# Shaping a nanobody interface with copper resistance protein C

A protein surface that mixes small polar side chains with aromatic, aliphatic and charged groups poses a double problem: a binder must cover the nonpolar parts while compensating the polar ones for the water it displaces. The site considered here, on bacterial copper resistance protein C, is such a surface, assembled from a short helix, strands and loops.

Target sequence: MLLNRTSFVTLFAAGMLVSALAQAHPKLVSSTPAEGSEGAAPAKIELHFSENLVTQFSGAKLVMTAMPGMEHSPMAVKAAVSGGGDPKTMVITPASPLTAGTYKVDWRAVSSDTHPITGSVTFKVK

Starting nanobody (VHH) sequence: QVQLVESGGGVVQTGDSLMLSCTVSGHISSKSVLGWFRQTPRKQREFVAAITATGGAAIYGNSVKGRFTVSRDNAKNMVYLRMNSLKPEDTAVYFCAVPDGEFRDFWDYDDYDYWGQGTQVTVSS

This is the structural model for those sequences.
């Protein structure tokens, strides 16, 4: 075992580098508001991803799924989607202050590997 | 006024390569995503590839990934589709297209507003 320590490290490093490249898919790291949170109406929604985004292929939609005491079919909410200055951040800015209710952000993220990943974040506004 | 002209189509054999060109003129030529689509008779246009305005990223339909490459030269207002390892299933009229303004879904032909007239590619067995 002592004779091949360098060989093991080299093979491990090469294997780990390949694995790191294969894990280049964007993942949602955090959001504000957070998934499942309840709070005041945010002026903007931020999604933070693990990889730099290709903005022209990335985007999001904001929908309202419930009013207080009443669920309903998803209703589109006007919002602008932009970068946050940080290339890993997507910003969703509602066109008007959000009213009380349950909201869902349906997002699509594309990074340099060009494989689209989709997901959602749900939050409540009091 | 935006105009798109495809060229480079023709008849080739299975396994051959071919390069299509799209000449883009008008106000949005260097500021827009460009998509390539293809159509066979009695079918809707199928997404082939899209490239960002800068040429910094490209995305491909599953049936062509690994075989086709899209690139652009904004100084020449040209977009290229290099098609390698052609199959009879690639036989179609190929179109380039650009959206007017807000772009939502790069794979959806309904999101593109300006289209070329198309160029025929025929791949024989």
């Amino acid at each position: 075992m002592l004779l091949n320590r360098t060989s093991f490290v080299t093979l491990f490093a090469a294997g780990m580098l390949v694995s790191a490249l294969a894990q280049a898919h964007p993942k949602l790291v955090s959001s504000t508001p957070a998934e499942g949170s309840e709070g005041a109406a945010p002026a903007k929604i931020e999604l933070h991803f693990s990889e730099n985004l290709v903005t022209q292929f990335s985007g999001a939609k904001l929908v309202m799924t419930a009013m207080p005491g009443m669920e309903h079919s998803p209703m589109a909410v006007k919002a602008a989607v932009s970068g946050g200055g940080d290339p890993k951040t997507m910003v969703i800015t509602p066109a008007s202050p959000l009213t009380a209710g349950t909201y869902k952000v349906d997002w699509r993220a594309v990074s340099s590997d060009t494989h689209p990943i989709t997901g959602s974040v749900t939050f409540k506004v009091k | 006024q935006v105009q798109l002209v495809e060229s480079g189509g023709g008849v080739v054999q299975t396994g051959d390569s071919l390069m299509l060109s799209c000449t883009v003129s008008g106000h949005i030529s260097s500021k827009s995503v460009l998509g390539w689509f293809r159509q066979t008779p009695r079918k809707q246009r199928e997404f082939v590839a899209a490239i960002t305005a800068t040429g910094g990223a490209a995305i491909y339909g599953n049936s062509v990934k690994g075989r086709f490459t899209v690139s652009r030269d904004n100084a020449k207002n040209m977009v290229y589709l290099r098609m390698n390892s052609l199959k009879p299933e690639d036989t179609a009229v190929y179109f380039c297209a650009v959206p007017d303004g807000e772009f939502r879904d790069f794979w959806d032909y309904d999101d593109y507003d300006y289209w070329g007239q198309g160029t025929q590619v025929t791949v024989s067995s």

All structures and effects on binding described here come from computational prediction, not from laboratory measurement. Each variant is made from, and compared with, the best design so far, called the baseline. Residues are numbered sequentially along each chain, not by an antibody scheme, and CDR1 to CDR3 denote the binder's complementarity-determining loops.

## 1. Lys31Asn + Phe106Leu

Lys31Asn + Phe106Leu is predicted to bind worse than the starting design. Originally, CDR1 Lys31 grazes target Gln56 and CDR3 Phe106 rests against target Phe57. The variant cannot be placed reliably, so lost aromatic packing is only a possible explanation.

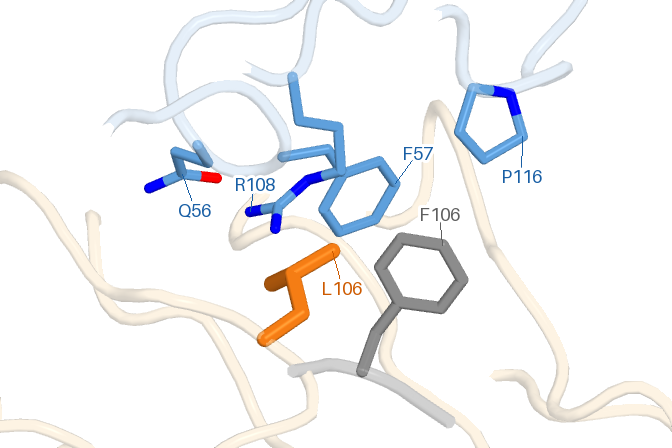
Phe106Leu near target Gln56, Phe57 and Arg108, with the old side chain gray, the new one orange and target residues blue. In every panel, a dashed line is a polar contact in that particular model; some don't hold up in repeat predictions, and the text doesn't count them.

## 2. Phe103Tyr

With Phe103Tyr, computed binding is essentially unchanged, and the baseline stays. In CDR3, Phe103 only brushes target Gln56, whereas the tyrosine lies against target Ser58. Binder Lys31 also gains a backbone hydrogen bond to Gln56, but these additions bring no clear advantage.

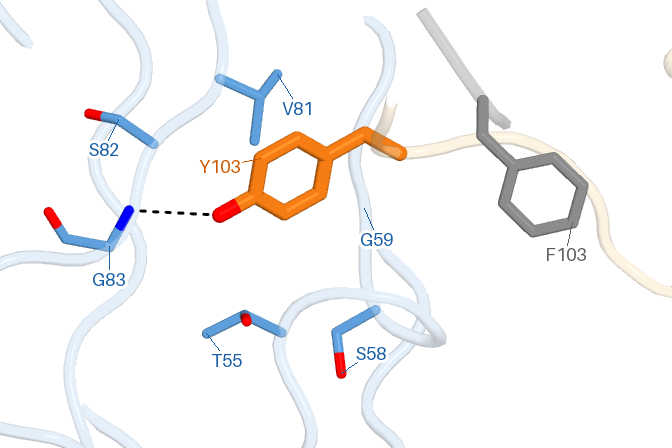
Phe103Tyr near target Thr55, Ser58 and Val81, with the old binder laid onto the new pose.

## 3. Asp105Leu + Phe106Leu

Computed binding goes down with Asp105Leu + Phe106Leu. Leucine can reproduce neither the salt bridge from CDR3 Asp105 to target Arg108 nor the ring contact from binder Phe106 to target Phe57. Either loss could matter, but no dependable arrangement emerges for the variant.

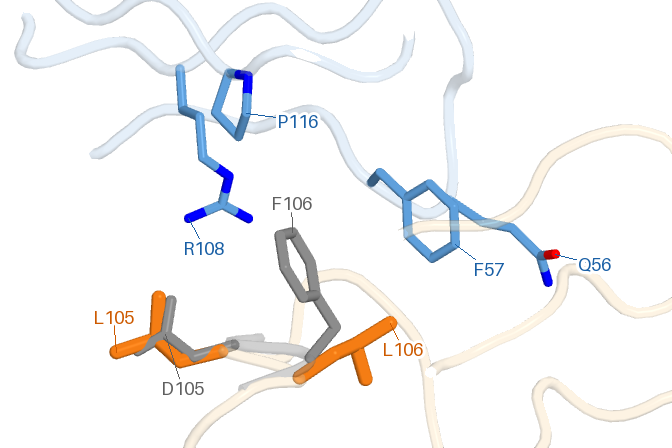
Asp105Leu + Phe106Leu near target Phe57 and Arg108, with the variant laid onto the earlier pose.

## 4. Thr52Glu + Asp105Arg

The Thr52Glu + Asp105Arg variant is predicted to bind worse. CDR2 Thr52, which sits against target Gln56 and Phe57, becomes larger and charged, while the binder's salt-bridge partner for target Arg108 becomes positive. Crowding or repulsion is plausible, although the variant's placement is uncertain.

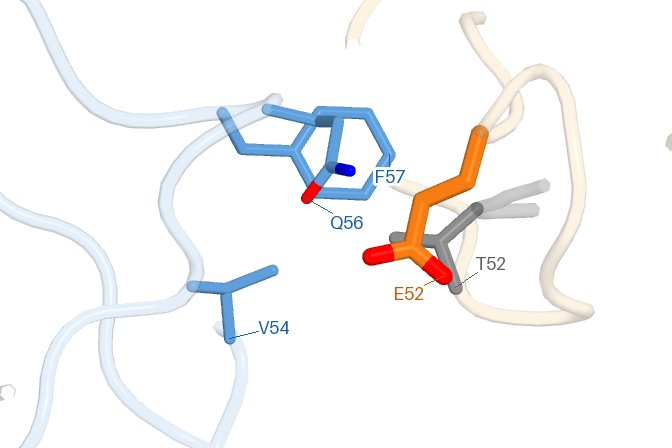
Thr52Glu beside target Val54, Gln56 and Phe57.

## 5. Phe103Tyr + Phe106Pro

Phe103Tyr + Phe106Pro is predicted to bind far better and becomes the baseline. Binder Tyr103 now nestles against target Thr55, Gly59, Val81 and Ser82 and hydrogen-bonds to the backbone of Gly83. Binder Pro106 retains contact with target Phe57, and Asp105 adds packing against target Arg108, although some CDR2 contacts disappear.

Since the tyrosine alone makes little difference, proline probably helps by constraining CDR3 in a shape that delivers the ring and its hydroxyl to this patch.

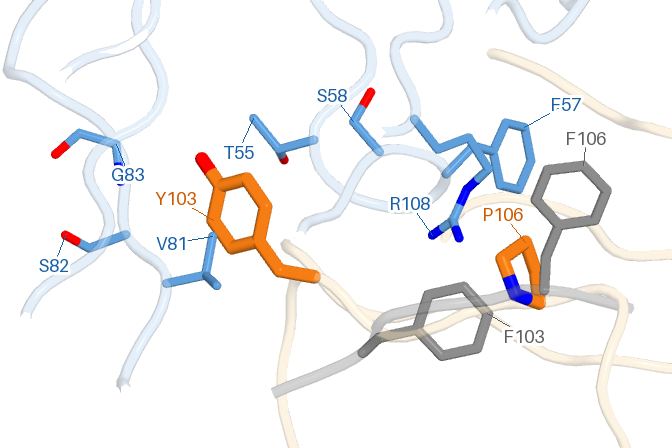
Phe103Tyr + Phe106Pro near target Thr55, Phe57, Val81 and Gly83, with the old binder laid onto the new pose.

## 6. Arg104Tyr + Pro106Lys

Computed binding goes down sharply with Arg104Tyr + Pro106Lys. The backbone hydrogen bond from binder position 104 to target Arg108 disappears, and Tyr104 moves onto the patch used by its neighbor Tyr103, which loses target Thr55 and Gly59. Binder Lys106 trades packing on target Phe57 for a backbone hydrogen bond with Gln56. The loop appears to shift register, at a cost that its new hydrogen bonds do not repay.

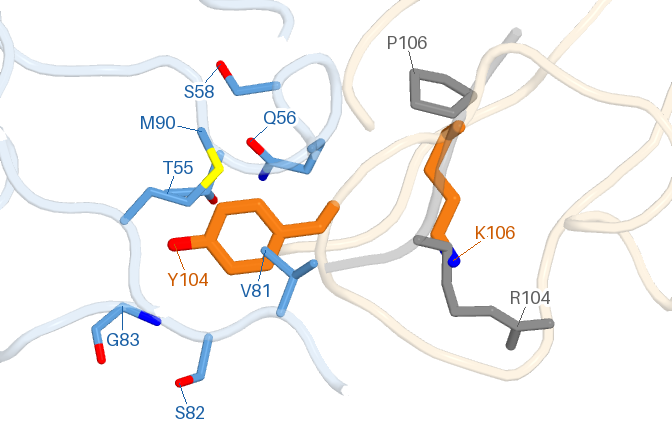
Arg104Tyr + Pro106Lys near target Thr55, Gln56, Val81 and Gly83, with the old binder laid onto the new pose.

## 7. Lys31Thr + Thr52Glu

Lys31Thr + Thr52Glu is predicted to bind far worse. In the baseline, binder Lys31 skims target Gln56, and Thr52 lies against target Gln56 and Phe57. As in variant 4, a design carrying Glu52 has no reliable placement. A carboxylate may be poorly tolerated here, but neither variant isolates it.

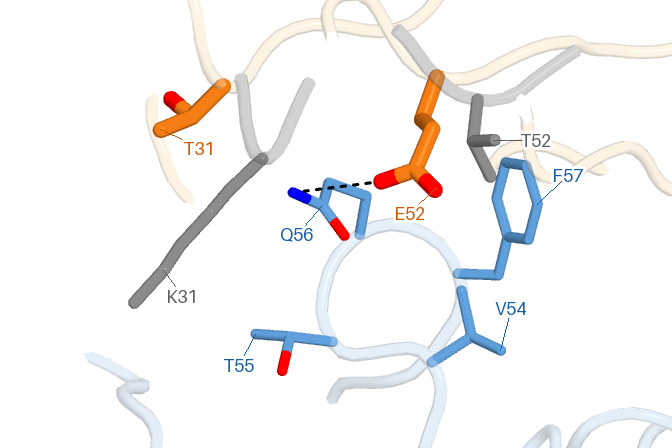
Lys31Thr + Thr52Glu beside target Val54, Thr55, Gln56 and Phe57.

## 8. Ala57Tyr

With Ala57Tyr, computed binding goes up, and the mutation is carried forward. The CDR2 alanine scarcely reaches the target, whereas tyrosine spreads over target Val54, Ser112 and Thr114, plausibly covering surface that a methyl group cannot. Binder Lys31 and Ala53 gain backbone hydrogen bonds to target Gln56 as Thr52 loses contact with it, and binder Trp107 reaches target Val110.

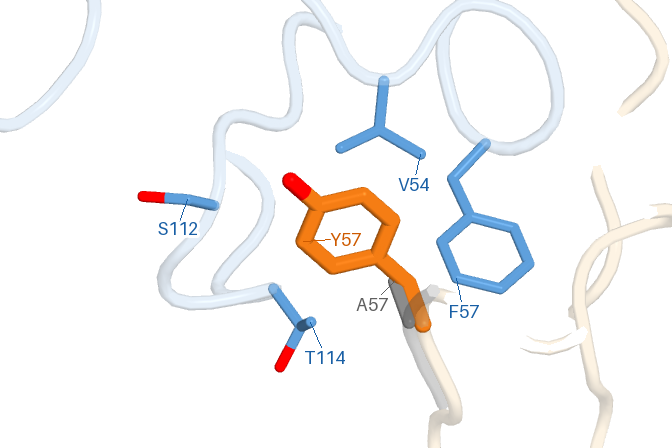
Ala57Tyr beside target Val54, Phe57, Ser112 and Thr114.

## 9. Tyr103Leu

Tyr103Leu is predicted to bind worse. The binder's tyrosine touches target Thr55, Gly59, Val81, Ser82 and Met90 and hydrogen-bonds to Gly83, while leucine makes no persistent contact. Hydrophobicity alone seems insufficient without the reach of the ring and its hydroxyl.

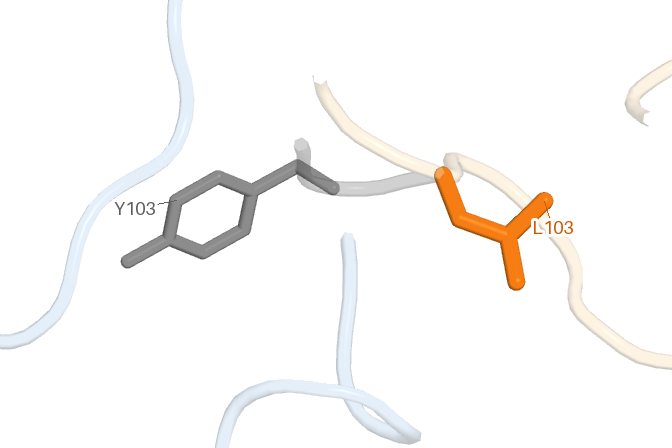
Tyr103Leu, with the old binder laid onto the new pose and no target residue close enough to draw.

## 10. Ile59Leu + Pro106Met

Ile59Leu + Pro106Met sends computed binding steeply down. Both binder positions still touch target Phe57, and CDR2 position 59 also keeps target Thr114. However, binder Tyr103 loses target Ser82, Met90 and its hydrogen bond to Gly83. This fits a role for proline in positioning the tyrosine, though Leu59 may contribute.

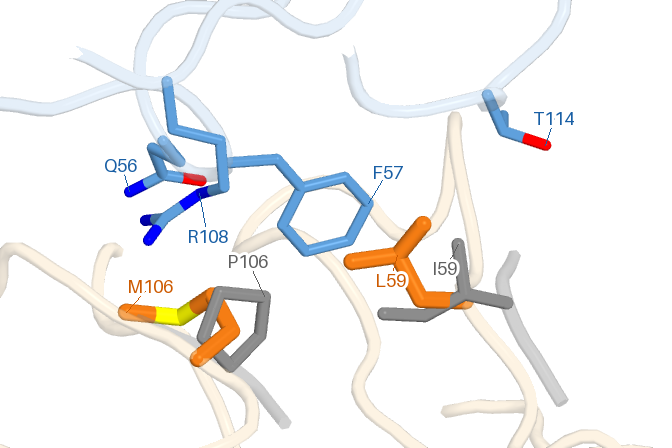
Ile59Leu + Pro106Met beside target Phe57, Arg108 and Thr114.

## 11. Trp107Tyr

The Trp107Tyr variant is predicted to bind far worse. CDR3 Trp107 spans target Arg108, Val110 and Pro116, whereas tyrosine retains only Pro116. The smaller ring apparently cannot bridge the surface that the fused indole covers.

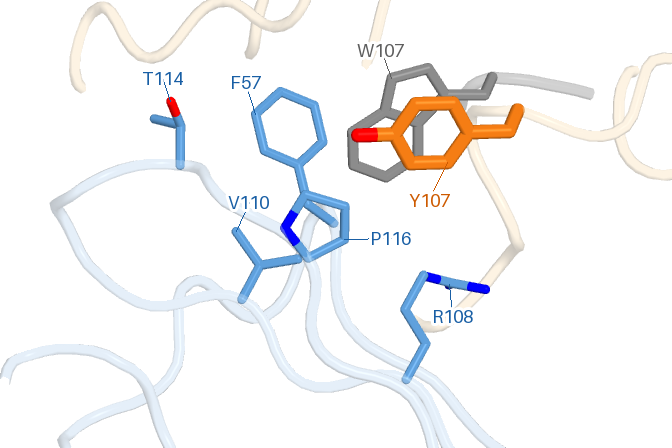
Trp107Tyr beside target Arg108, Val110 and Pro116.

## 12. Gly56Arg + Asp105Asn

Computed binding goes up with Gly56Arg + Asp105Asn, and both mutations enter the baseline. Binder Asn105 gives up the salt bridge to target Arg108 but remains packed against it. CDR2 position 56 has no lasting target contact as either glycine or arginine. The contacts do not explain the gain, and neither mutation can be credited separately.

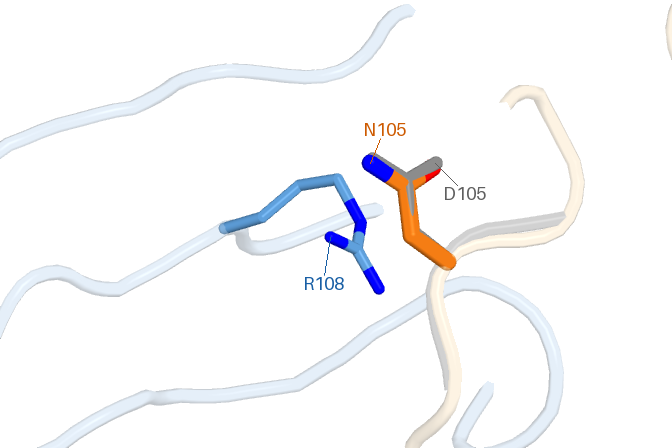
Asp105Asn beside target Arg108.

## 13. Ala53Asn + Trp107Tyr

Ala53Asn + Trp107Tyr is predicted to bind worse. CDR2 position 53 loses its backbone hydrogen bond to target Gln56, and binder position 107 loses target Arg108 and Val110. New contacts, including hydrogen bonds from binder Glu102 and Tyr103 to target Thr55, apparently fail to compensate.

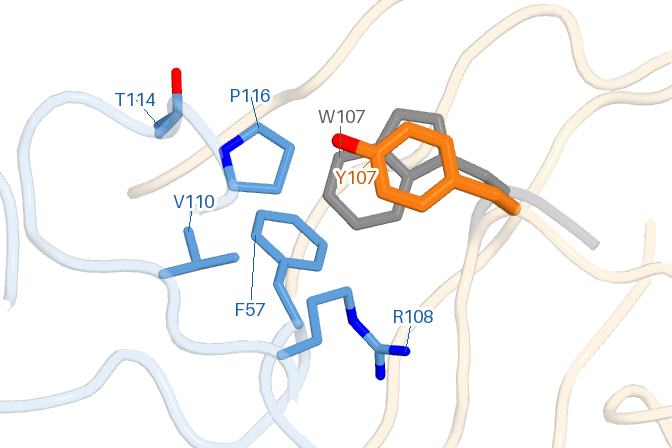
Trp107Tyr among target Phe57, Arg108, Val110 and Pro116.

## 14. Arg104Leu

With Arg104Leu, computed binding goes down. The CDR3 backbone hydrogen bond to target Arg108 survives, but binder Tyr57 loses target Thr114, and binder Tyr103 loses target Thr55 and Ser82. The binder's arginine may therefore support the interface indirectly.

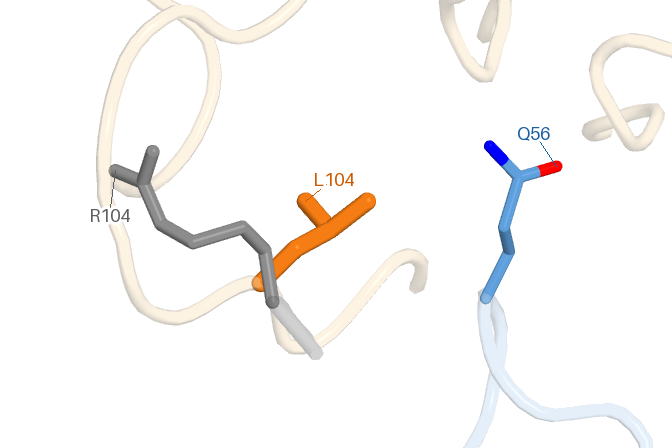
Arg104Leu near target Gln56.

## 15. Arg104Glu

Arg104Glu is predicted to bind worse. The backbone hydrogen bond to target Arg108 again persists, so the contacts offer no explanation. Because both a neutral and an acidic replacement fall short, arginine's charge or its influence on loop shape may matter.

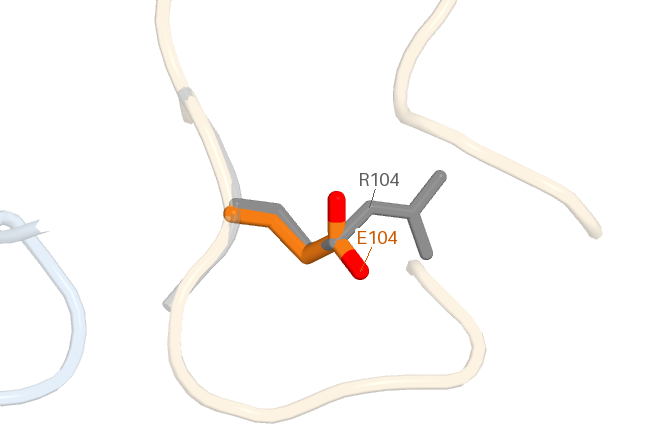
Arg104Glu, with no target residue close enough to draw.

## 16. Ser32Ala + Trp107Tyr

Computed binding goes down for Ser32Ala + Trp107Tyr. CDR1 position 32 only grazes target Gln56 before and after, while binder Tyr107 keeps target Pro116 alone. The binder gains hydrogen bonds to target Thr55, and its Thr52 replaces Val33 against target Gln56. Given variant 11, the missing indole is the likelier cause.

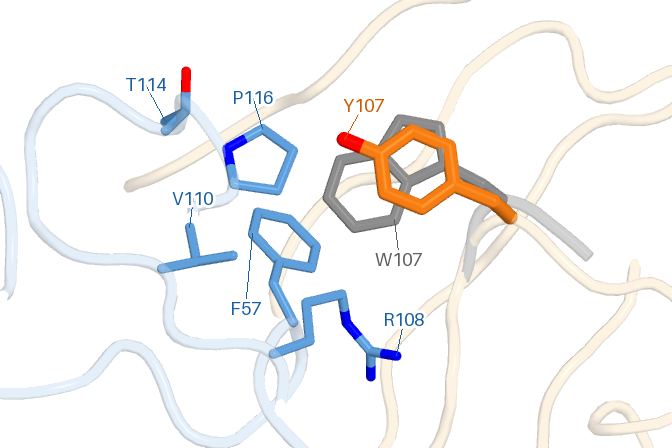
Trp107Tyr near target Arg108, Val110, Thr114 and Pro116.

## 17. Trp107Tyr + Tyr109Pro

Trp107Tyr + Tyr109Pro is predicted to bind worse. CDR3 position 109 makes no sustained contact in either form, and position 107 again loses target Arg108 and Val110. Binder Asn105 gains a hydrogen bond to Arg108, seemingly too little to replace that packing.

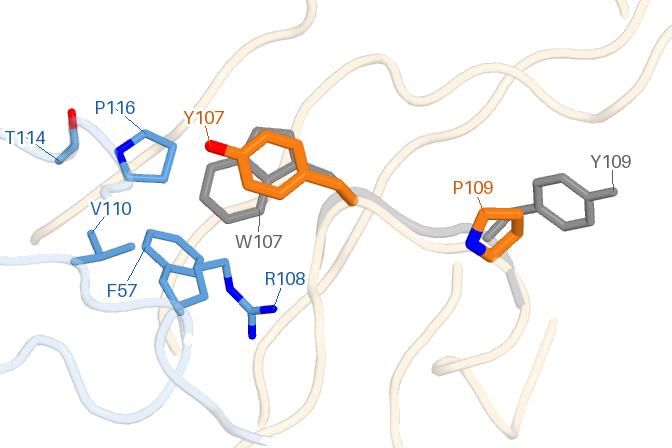
Trp107Tyr + Tyr109Pro with target Arg108, Val110 and Pro116.

## 18. Lys31Asn + Trp107Tyr

Lys31Asn + Trp107Tyr brings computed binding down. Binder position 31 exchanges its backbone hydrogen bond to target Gln56 for a glancing contact, and the footprint of position 107 shrinks to target Pro116. Both losses may contribute.

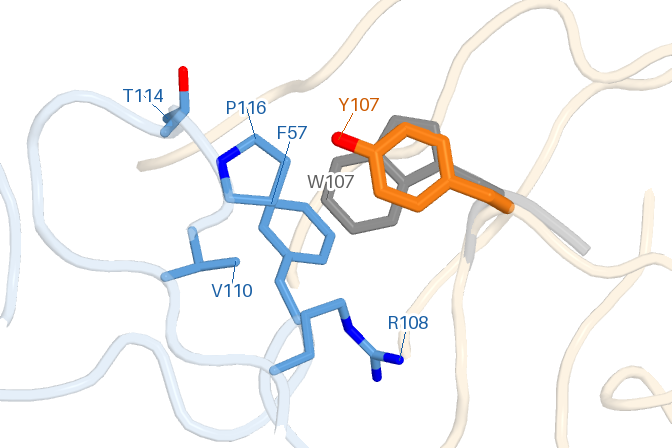
Trp107Tyr alongside target Phe57, Arg108, Val110 and Pro116.

## The resulting design and the demands of the site

The best design is variant 12, which carries Gly56Arg + Ala57Tyr + Phe103Tyr + Asp105Asn + Phe106Pro and is predicted to bind far better than the starting nanobody, with a confidently modelled interface.

Final sequence: QVQLVESGGGVVQTGDSLMLSCTVSGHISSKSVLGWFRQTPRKQREFVAAITATGRYAIYGNSVKGRFTVSRDNAKNMVYLRMNSLKPEDTAVYFCAVPDGEYRNPWDYDDYDYWGQGTQVTVSS

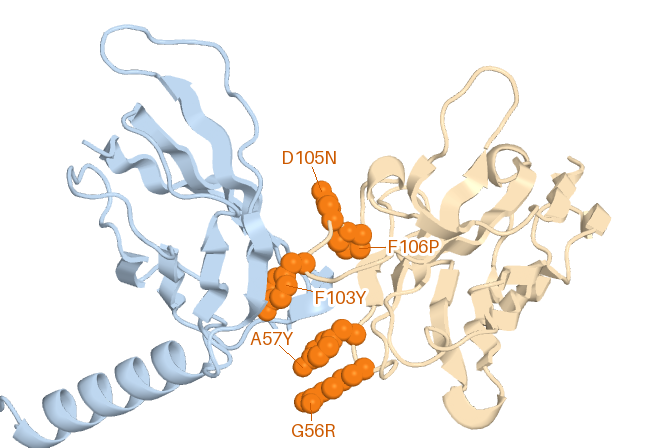
The whole final complex, with the target pale blue, the binder pale orange and side chains that differ from the start as orange spheres.

The predictions favor a binder that surrounds target Phe57 with compact side chains, here Val33, Thr52, Ile59 and Pro106, and extends large aromatics onto the neighboring surfaces. Binder position 103 calls for tyrosine, which covers the patch around target Val81 and hydrogen-bonds to Gly83, provided that proline accompanies it at 106. Position 107 calls for tryptophan across target Arg108, Val110 and Pro116, and binder position 57 benefits from tyrosine against target Val54, Ser112 and Thr114.

Backbone hydrogen bonds complete the interface, from binder Lys31 and Ala53 to target Gln56 and from binder Arg104 to target Arg108. A salt bridge from binder position 105 appears dispensable, at least when asparagine there is paired with Arg56.

The predictions disfavor tyrosine at binder position 107, leucine at 103, and leucine or glutamate at 104. Glutamate at 52 and replacement of Pro106 also look unfavorable, although that evidence comes only from paired mutations.